# Reviewing nanobody substitutions against a bacterial acylphosphatase

This site on an acylphosphatase from Bacteria candidate phyla posed a mixed chemical problem. Tryptophan and tyrosine rings lay among basic side chains, acidic side chains and loop backbone, so a binder had to cover hydrophobic surface while satisfying the polar groups beside it. All structures and binding effects described here were computed, and none was measured.

Target sequence: MKRITLVITGLVQGVNFRWRAQEEAEKLGLAGYVRNMPDGTVELVAEGAEDQLNALKEWCCRGPRHANVDRCEEKWVRIDEKSFDSFDIRY

Starting nanobody: QVQLQESGGGTVQPGGSLKLSCSAAPERTFRIIDLGWFRQAPGQEREFVAGISWKNNRAYYADSVKGRFTISRDNAMNAVYLQMNSVKAEDTAVYYCAAIALRLDPDYPTDNDYWGQGTQVTVSS

In silico complex, binder last:
Amino acid sequence: MKRITLVITGLVQGVNFRWRAQEEAEKLGLAGYVRNMPDGTVELVAEGAEDQLNALKEWCCRGPRHANVDRCEEKWVRIDEKSFDSFDIRY
Amino acid sequence: QVQLQESGGGTVQPGGSLKLSCSAAPERTFRIIDLGWFRQAPGQEREFVAGISWKNNRAYYADSVKGRFTISRDNAMNAVYLQMNSVKAEDTAVYYCAAIALRLDPDYPTDNDYWGQGTQVTVSS
């Protein structure tokens, strides 16, 4: 089991990113959170199987219809136990 | 868009309790998806305190307030409450109600953050 942290830069806030990311993560059976950061980026943390995490990452790096993703930074950590029960939108 | 109005601020002694309230008035094309509280002390950046998800009613807290503060909401009234117990001097701040809301427009959907005017909480002996 792994955890991915994504930091997504661009025109990514106010464009339905968090809501769409929640939908995608739930379809993939992933838990974690997504939030808007004060610096204008979107942070996403997800835990689950690597194949599903990669699918979520690829969606996030494309972004929803009205977003413009300039950069998508990723960080991976191997984990033994999950830290989240659901995928939630956070502050 | 989404109007937020806080109430319940005031002065409280250390160790005491205070309950903050926020009513949300979204316009017809907006749906609230999360309500929460932030605070800002003089000379500090605004910081997260507590939030509650509209979807699953799950509450979540900043580490500094866990075990002392409780957030709750009334879905029928579009209201959120912050019960502050065992307050400390460092809890002194202006408390802001916040909302995450989705604009229900299939051609131009958005998810924006909205803020109230703030209510002062002062912890003093």

Numbering runs sequentially along each chain and follows no antibody scheme. Each step was compared with the parent sequence, meaning the best design up to that point.

## Step 1: I33V and N56I

Together, I33V and N56I weakened predicted binding. In the parent, I33 in CDR1 lay against target W19, and N56 in CDR2 hydrogen-bonded to target D88. Valine offered less hydrophobic surface, and isoleucine had no side-chain donor. The variant could not be placed reliably, and either substitution might have been responsible.

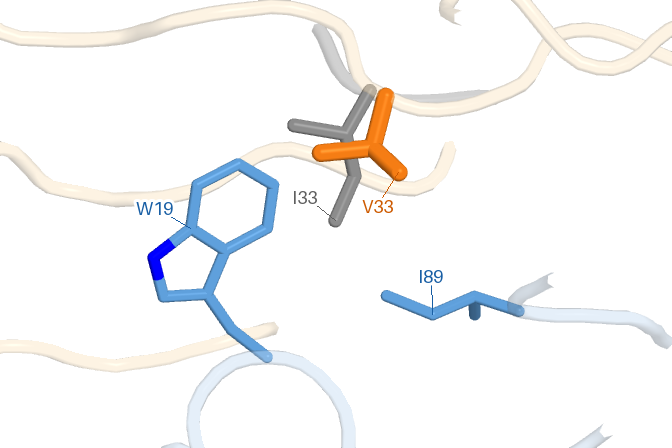
I33V near target W19 and I89, with the old side chain gray, the new one orange and target residues blue. Throughout, dashed lines are the polar contacts of just the one model drawn; some don't hold up in repeat predictions, and the text doesn't count them.

## Step 2: I100D

In short, the prediction for I100D was much worse. This CDR3 isoleucine had packed against target R18 and Y91, and no dependable complex emerged with aspartate. Although a nearby arginine might seem to invite an acid, the position probably needed nonpolar surface.

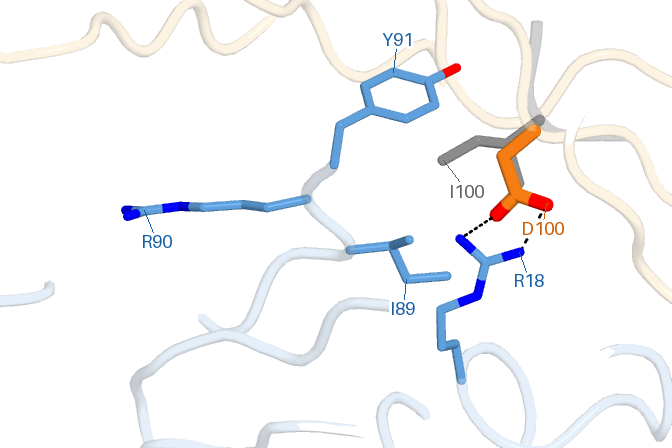
I100D with target R18, I89, R90 and Y91.

## Step 3: I100E

Carrying I100E, the binder was predicted to interact far more weakly than the parent. Glutamate's extra reach did not yield a credible arrangement, suggesting that the trouble lay in putting a charge against target Y91.

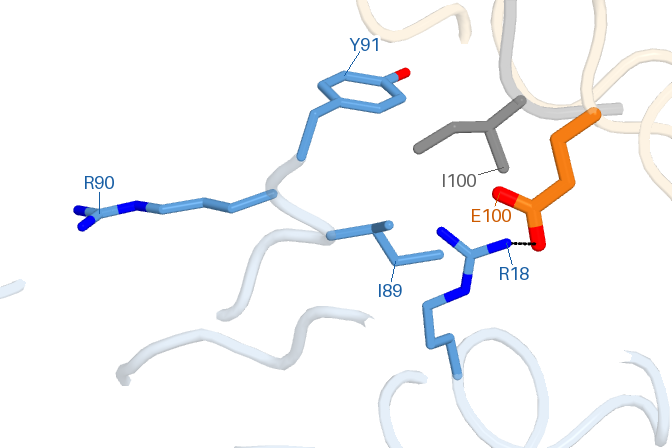
I100E beside target R18, I89, R90 and Y91.

## Step 4: Y60F

Y60F reduced predicted binding. The CDR2 tyrosine had rested on target R90 and Y91. Phenylalanine kept the ring, yet the binder's placement became uncertain. A polar tip may have mattered here, although the parent showed no hydrogen bond from that hydroxyl to the target.

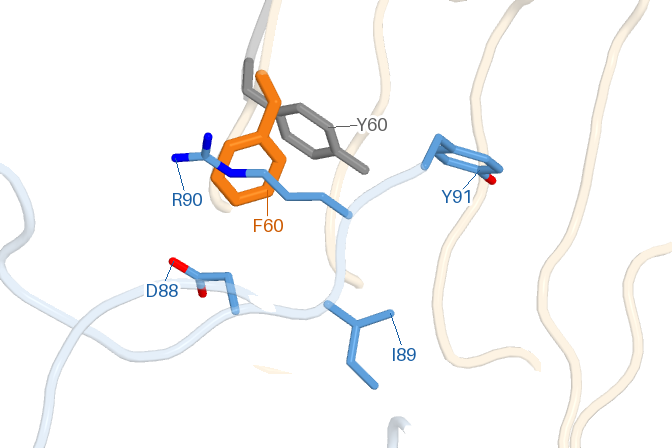
Y60F near target D88, I89, R90 and Y91.

## Step 5: I100L and D113F

My verdict on the modelled pair I100L and D113F was much worse. Leucine reshaped the side chain touching target R18 and Y91, while phenylalanine removed a CDR3 salt bridge to R18. No reliable complex resulted. The lost charge pair was a plausible cause, but leucine was never tested alone.

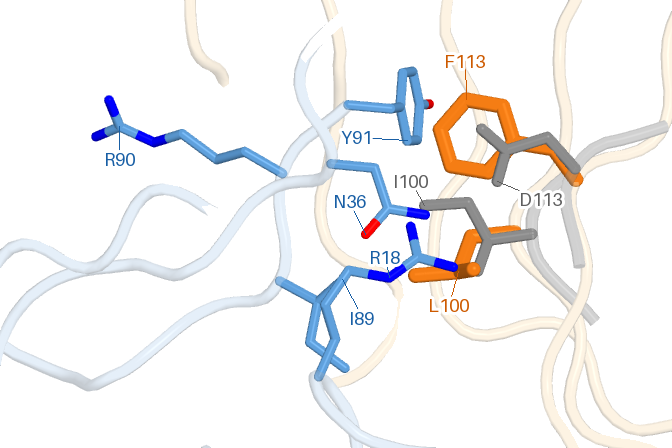
I100L and D113F with target R18, N36, I89, R90 and Y91.

## Step 6: T110Y

With T110Y, the computed interaction was stronger than the parent's. Both threonine and tyrosine only grazed target G14 and N16, but contacts appeared elsewhere in CDR3: binder I100 reached target I89, the backbone of binder R103 bonded to target N16, and binder L104 settled on target W19. The ring may therefore have helped by shaping the loop. T110Y was carried forward.

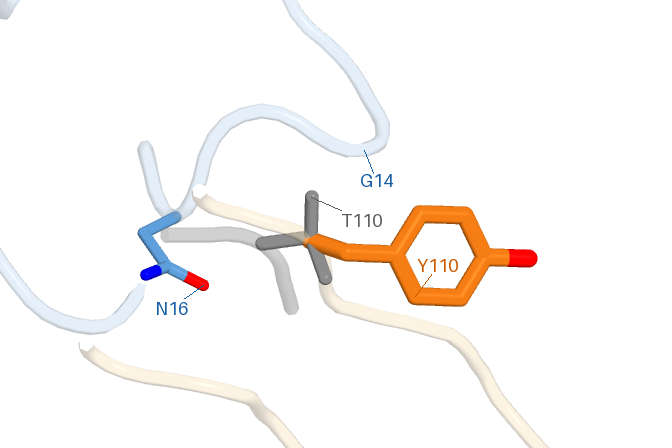
T110Y beside target G14 and N16.

## Step 7: R103Y

R103Y sharply weakened predicted binding. The backbone hydrogen bond to target N16 vanished, and tyrosine found no lasting partner. Binder P106 and P109 lost their contacts with target H66, although binder Y108 gained one, and binder D111 lost its bond to the target G14 backbone. The substitution apparently rearranged CDR3.

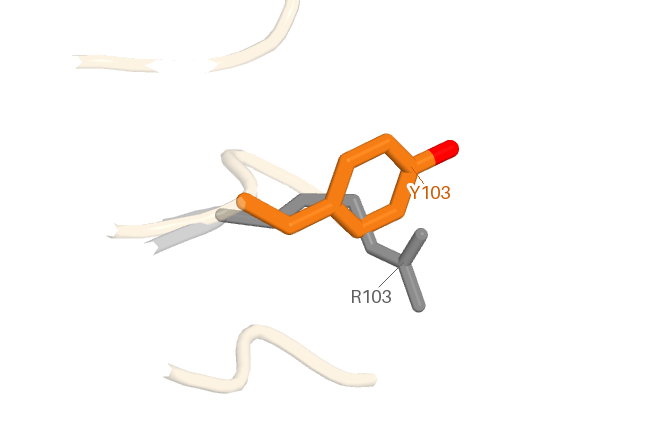
R103Y, with no target residue close enough to be drawn.

## Step 8: K55N and I100N

Taken together, K55N and I100N came out far worse in the prediction. K55 in CDR2 had formed a salt bridge with target E26, and I100 had packed against target I89, R90 and Y91. The asparagines removed both charge and hydrophobic bulk, leaving no convincing complex and no way to apportion the loss.

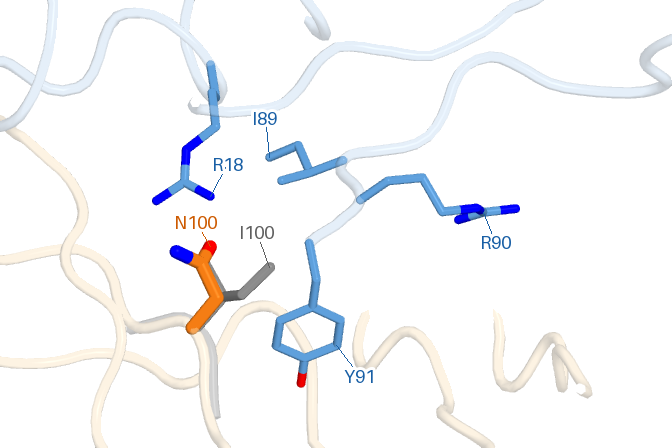
I100N, laid onto the earlier design's pose, with target R18, I89, R90 and Y91.

## Step 9: R58H

The binder carrying R58H had a weaker predicted interaction than the parent. This CDR2 arginine only brushed target S86 and D88, whereas histidine hydrogen-bonded to both and packed against target D85 and D88. Binder Y60 and A99 gained bonds to target Y91, but binder D34 and G36 lost theirs, and I100 shifted from target I89 toward R18. The added local contacts apparently could not offset this rearrangement or the reduced positive charge.

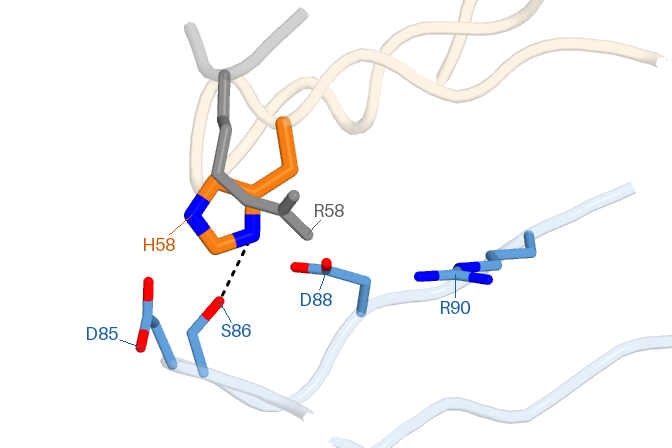
R58H with target D85, S86, D88 and R90.

## Step 10: Y110S

Y110S lowered predicted binding. Serine, like tyrosine, hardly met target G14 and N16. Binder R103, L104 and P106 lost contacts with target N16, W19 and H66 respectively, despite gains at target R18 and Y91. This partial reversal of step 6 supported an indirect role for the ring.

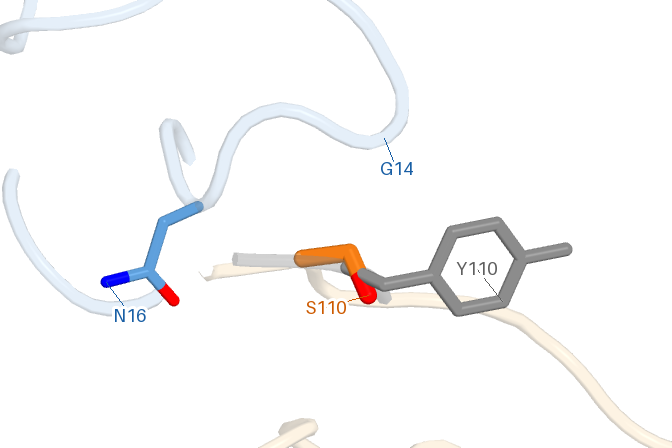
Y110S near target G14 and N16.

## Step 11: R58Q

Summed up, R58Q was predicted to be much worse. Neutral glutamine replaced an arginine that had lightly touched target S86 and D88, and the complex became poorly defined. Together with the histidine result, this suggested that positive charge near the target's acidic D85 and D88 mattered even without close contact.

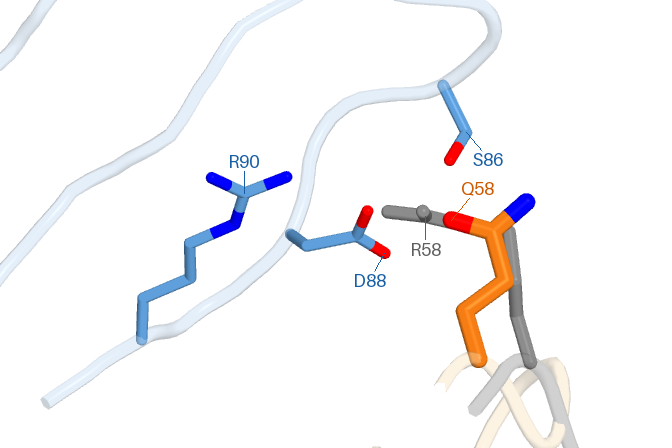
R58Q beside target S86, D88 and R90.

## Step 12: Y60R

Carrying Y60R, the binder formed a much stronger predicted interaction than the parent. Tyrosine had by then only skimmed target I89 and Y91, and arginine was similarly distant from D88 and Y91. Binder D113 gained packing on target Y91, while binder I33 lost target I89 and binder G36 lost its backbone bond to Y91. These contacts did not explain so large a gain, though attraction toward target D88 may have contributed. Y60R was retained.

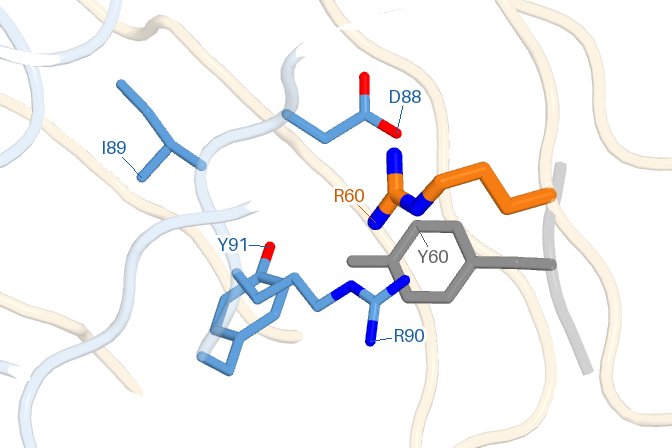
Y60R with target D88, I89, R90 and Y91.

## Step 13: I33W

I33W greatly weakened predicted binding. Tryptophan kept the contact with target W19 and added I89, but neighbouring binder D34 lost a hydrogen bond and packing with target Y91, and binder R103 lost its bond to target N16. The large ring probably pushed the surrounding interface out of position.

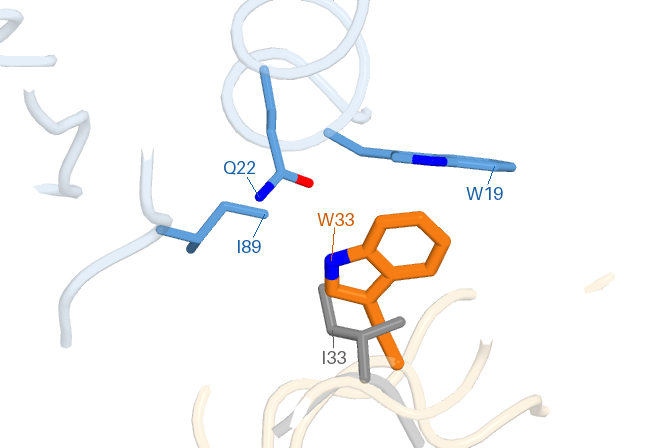
I33W near target W19, Q22 and I89.

## Step 14: G51D and L102N

In a word, the prediction for G51D with L102N was better. In CDR2, glycine had made no persistent contact, whereas aspartate packed against target Y91. In CDR3, leucine had lain on target W19, whereas asparagine packed against and hydrogen-bonded to target N16, a natural pairing of amides. Binder R31 picked up W19, and binder D34 gained a backbone bond to Y91. Binder R60 also approached target R90, a potentially repulsive pairing. Both substitutions were kept, though neither could be credited individually.

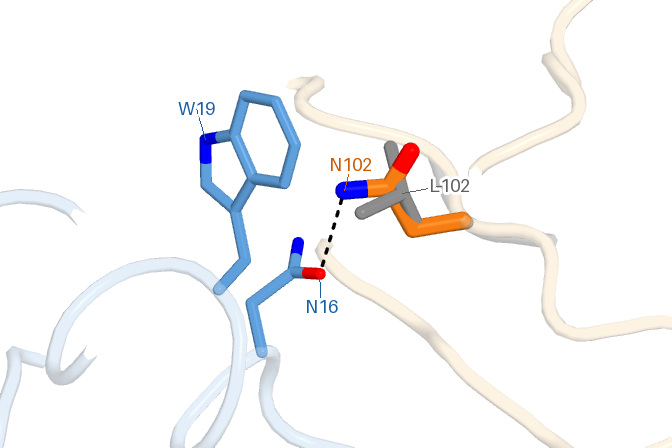
L102N with target N16 and W19.

## Step 15: D111Q

With D111Q, the modelled interaction was far weaker than the parent's. This CDR3 aspartate had hydrogen-bonded to the backbone of target G14, V15 and N16 and formed a salt bridge with target R18. The longer, neutral glutamine gave no trustworthy complex. A compact carboxylate probably suited this loop because it could accept backbone hydrogen bonds while balancing the arginine.

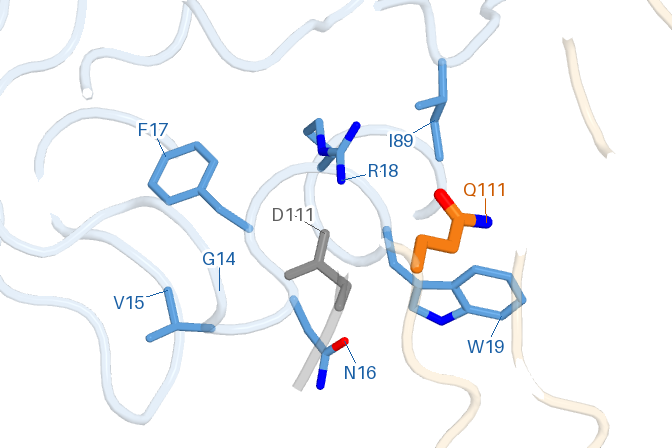
D111Q among target G14, V15, N16, F17, R18, W19 and I89.

## Step 16: D107E

D107E had essentially no effect on predicted binding. The CDR3 aspartate's salt bridge with target R65 gave way to a glancing contact with target H66, suggesting that the bridge contributed little. The parent was retained.

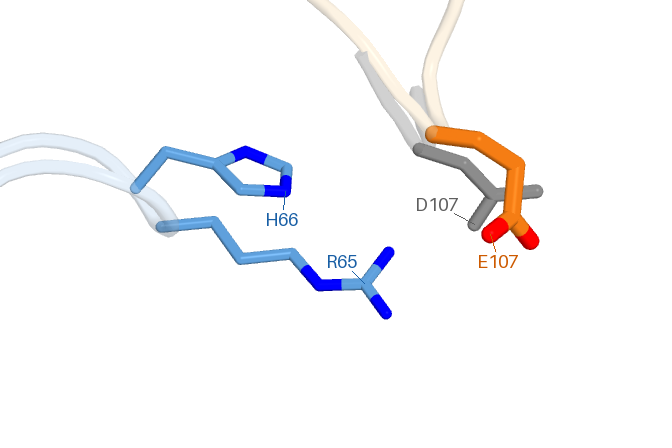
D107E near target R65 and H66.

## What this target wants from a binder

The best design came from step 14 and combined G51D, Y60R, L102N and T110Y. Its interface was modelled with confidence, and its predicted binding was far better than that of the starting nanobody.

Final nanobody: QVQLQESGGGTVQPGGSLKLSCSAAPERTFRIIDLGWFRQAPGQEREFVADISWKNNRARYADSVKGRFTISRDNAMNAVYLQMNSVKAEDTAVYYCAAIANRLDPDYPYDNDYWGQGTQVTVSS

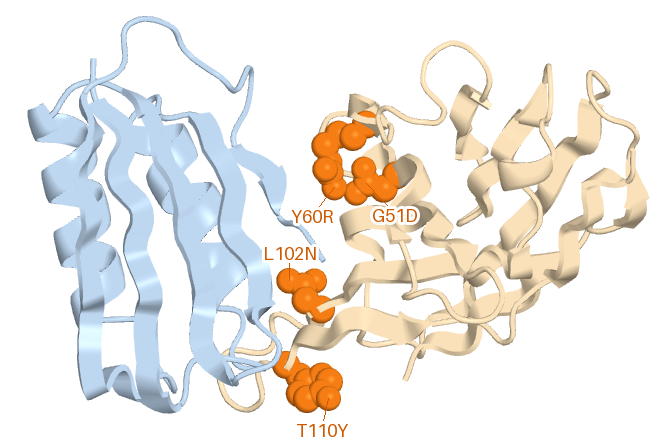
The whole final complex, with the target pale blue, the binder pale orange and side chains that differ from the start as orange spheres.

The predictions favored enclosing target Y91 with binder D34, F38, D51, A98, I100 and D113, and covering target W19 with binder R31, I33 and L104. Isoleucine was preferred at binder positions 33 and 100, where tryptophan and acids respectively were costly.

At the target's G14–R18 loop, they favored aspartate at binder position 111, supported by N102, the R103 backbone and D113. Tyrosine at 110 and arginine at 103 appeared to maintain CDR3's shape. Near target D85 and D88, arginine was preferred at binder positions 58 and 60. Binder K55 paired with target E26, although its contribution was never isolated, and binder position 107 tolerated either acid.

The predictions argued against neutralizing binder R58 or D111, and against adding local contacts at the expense of the hydrogen bonds around target Y91 and N16.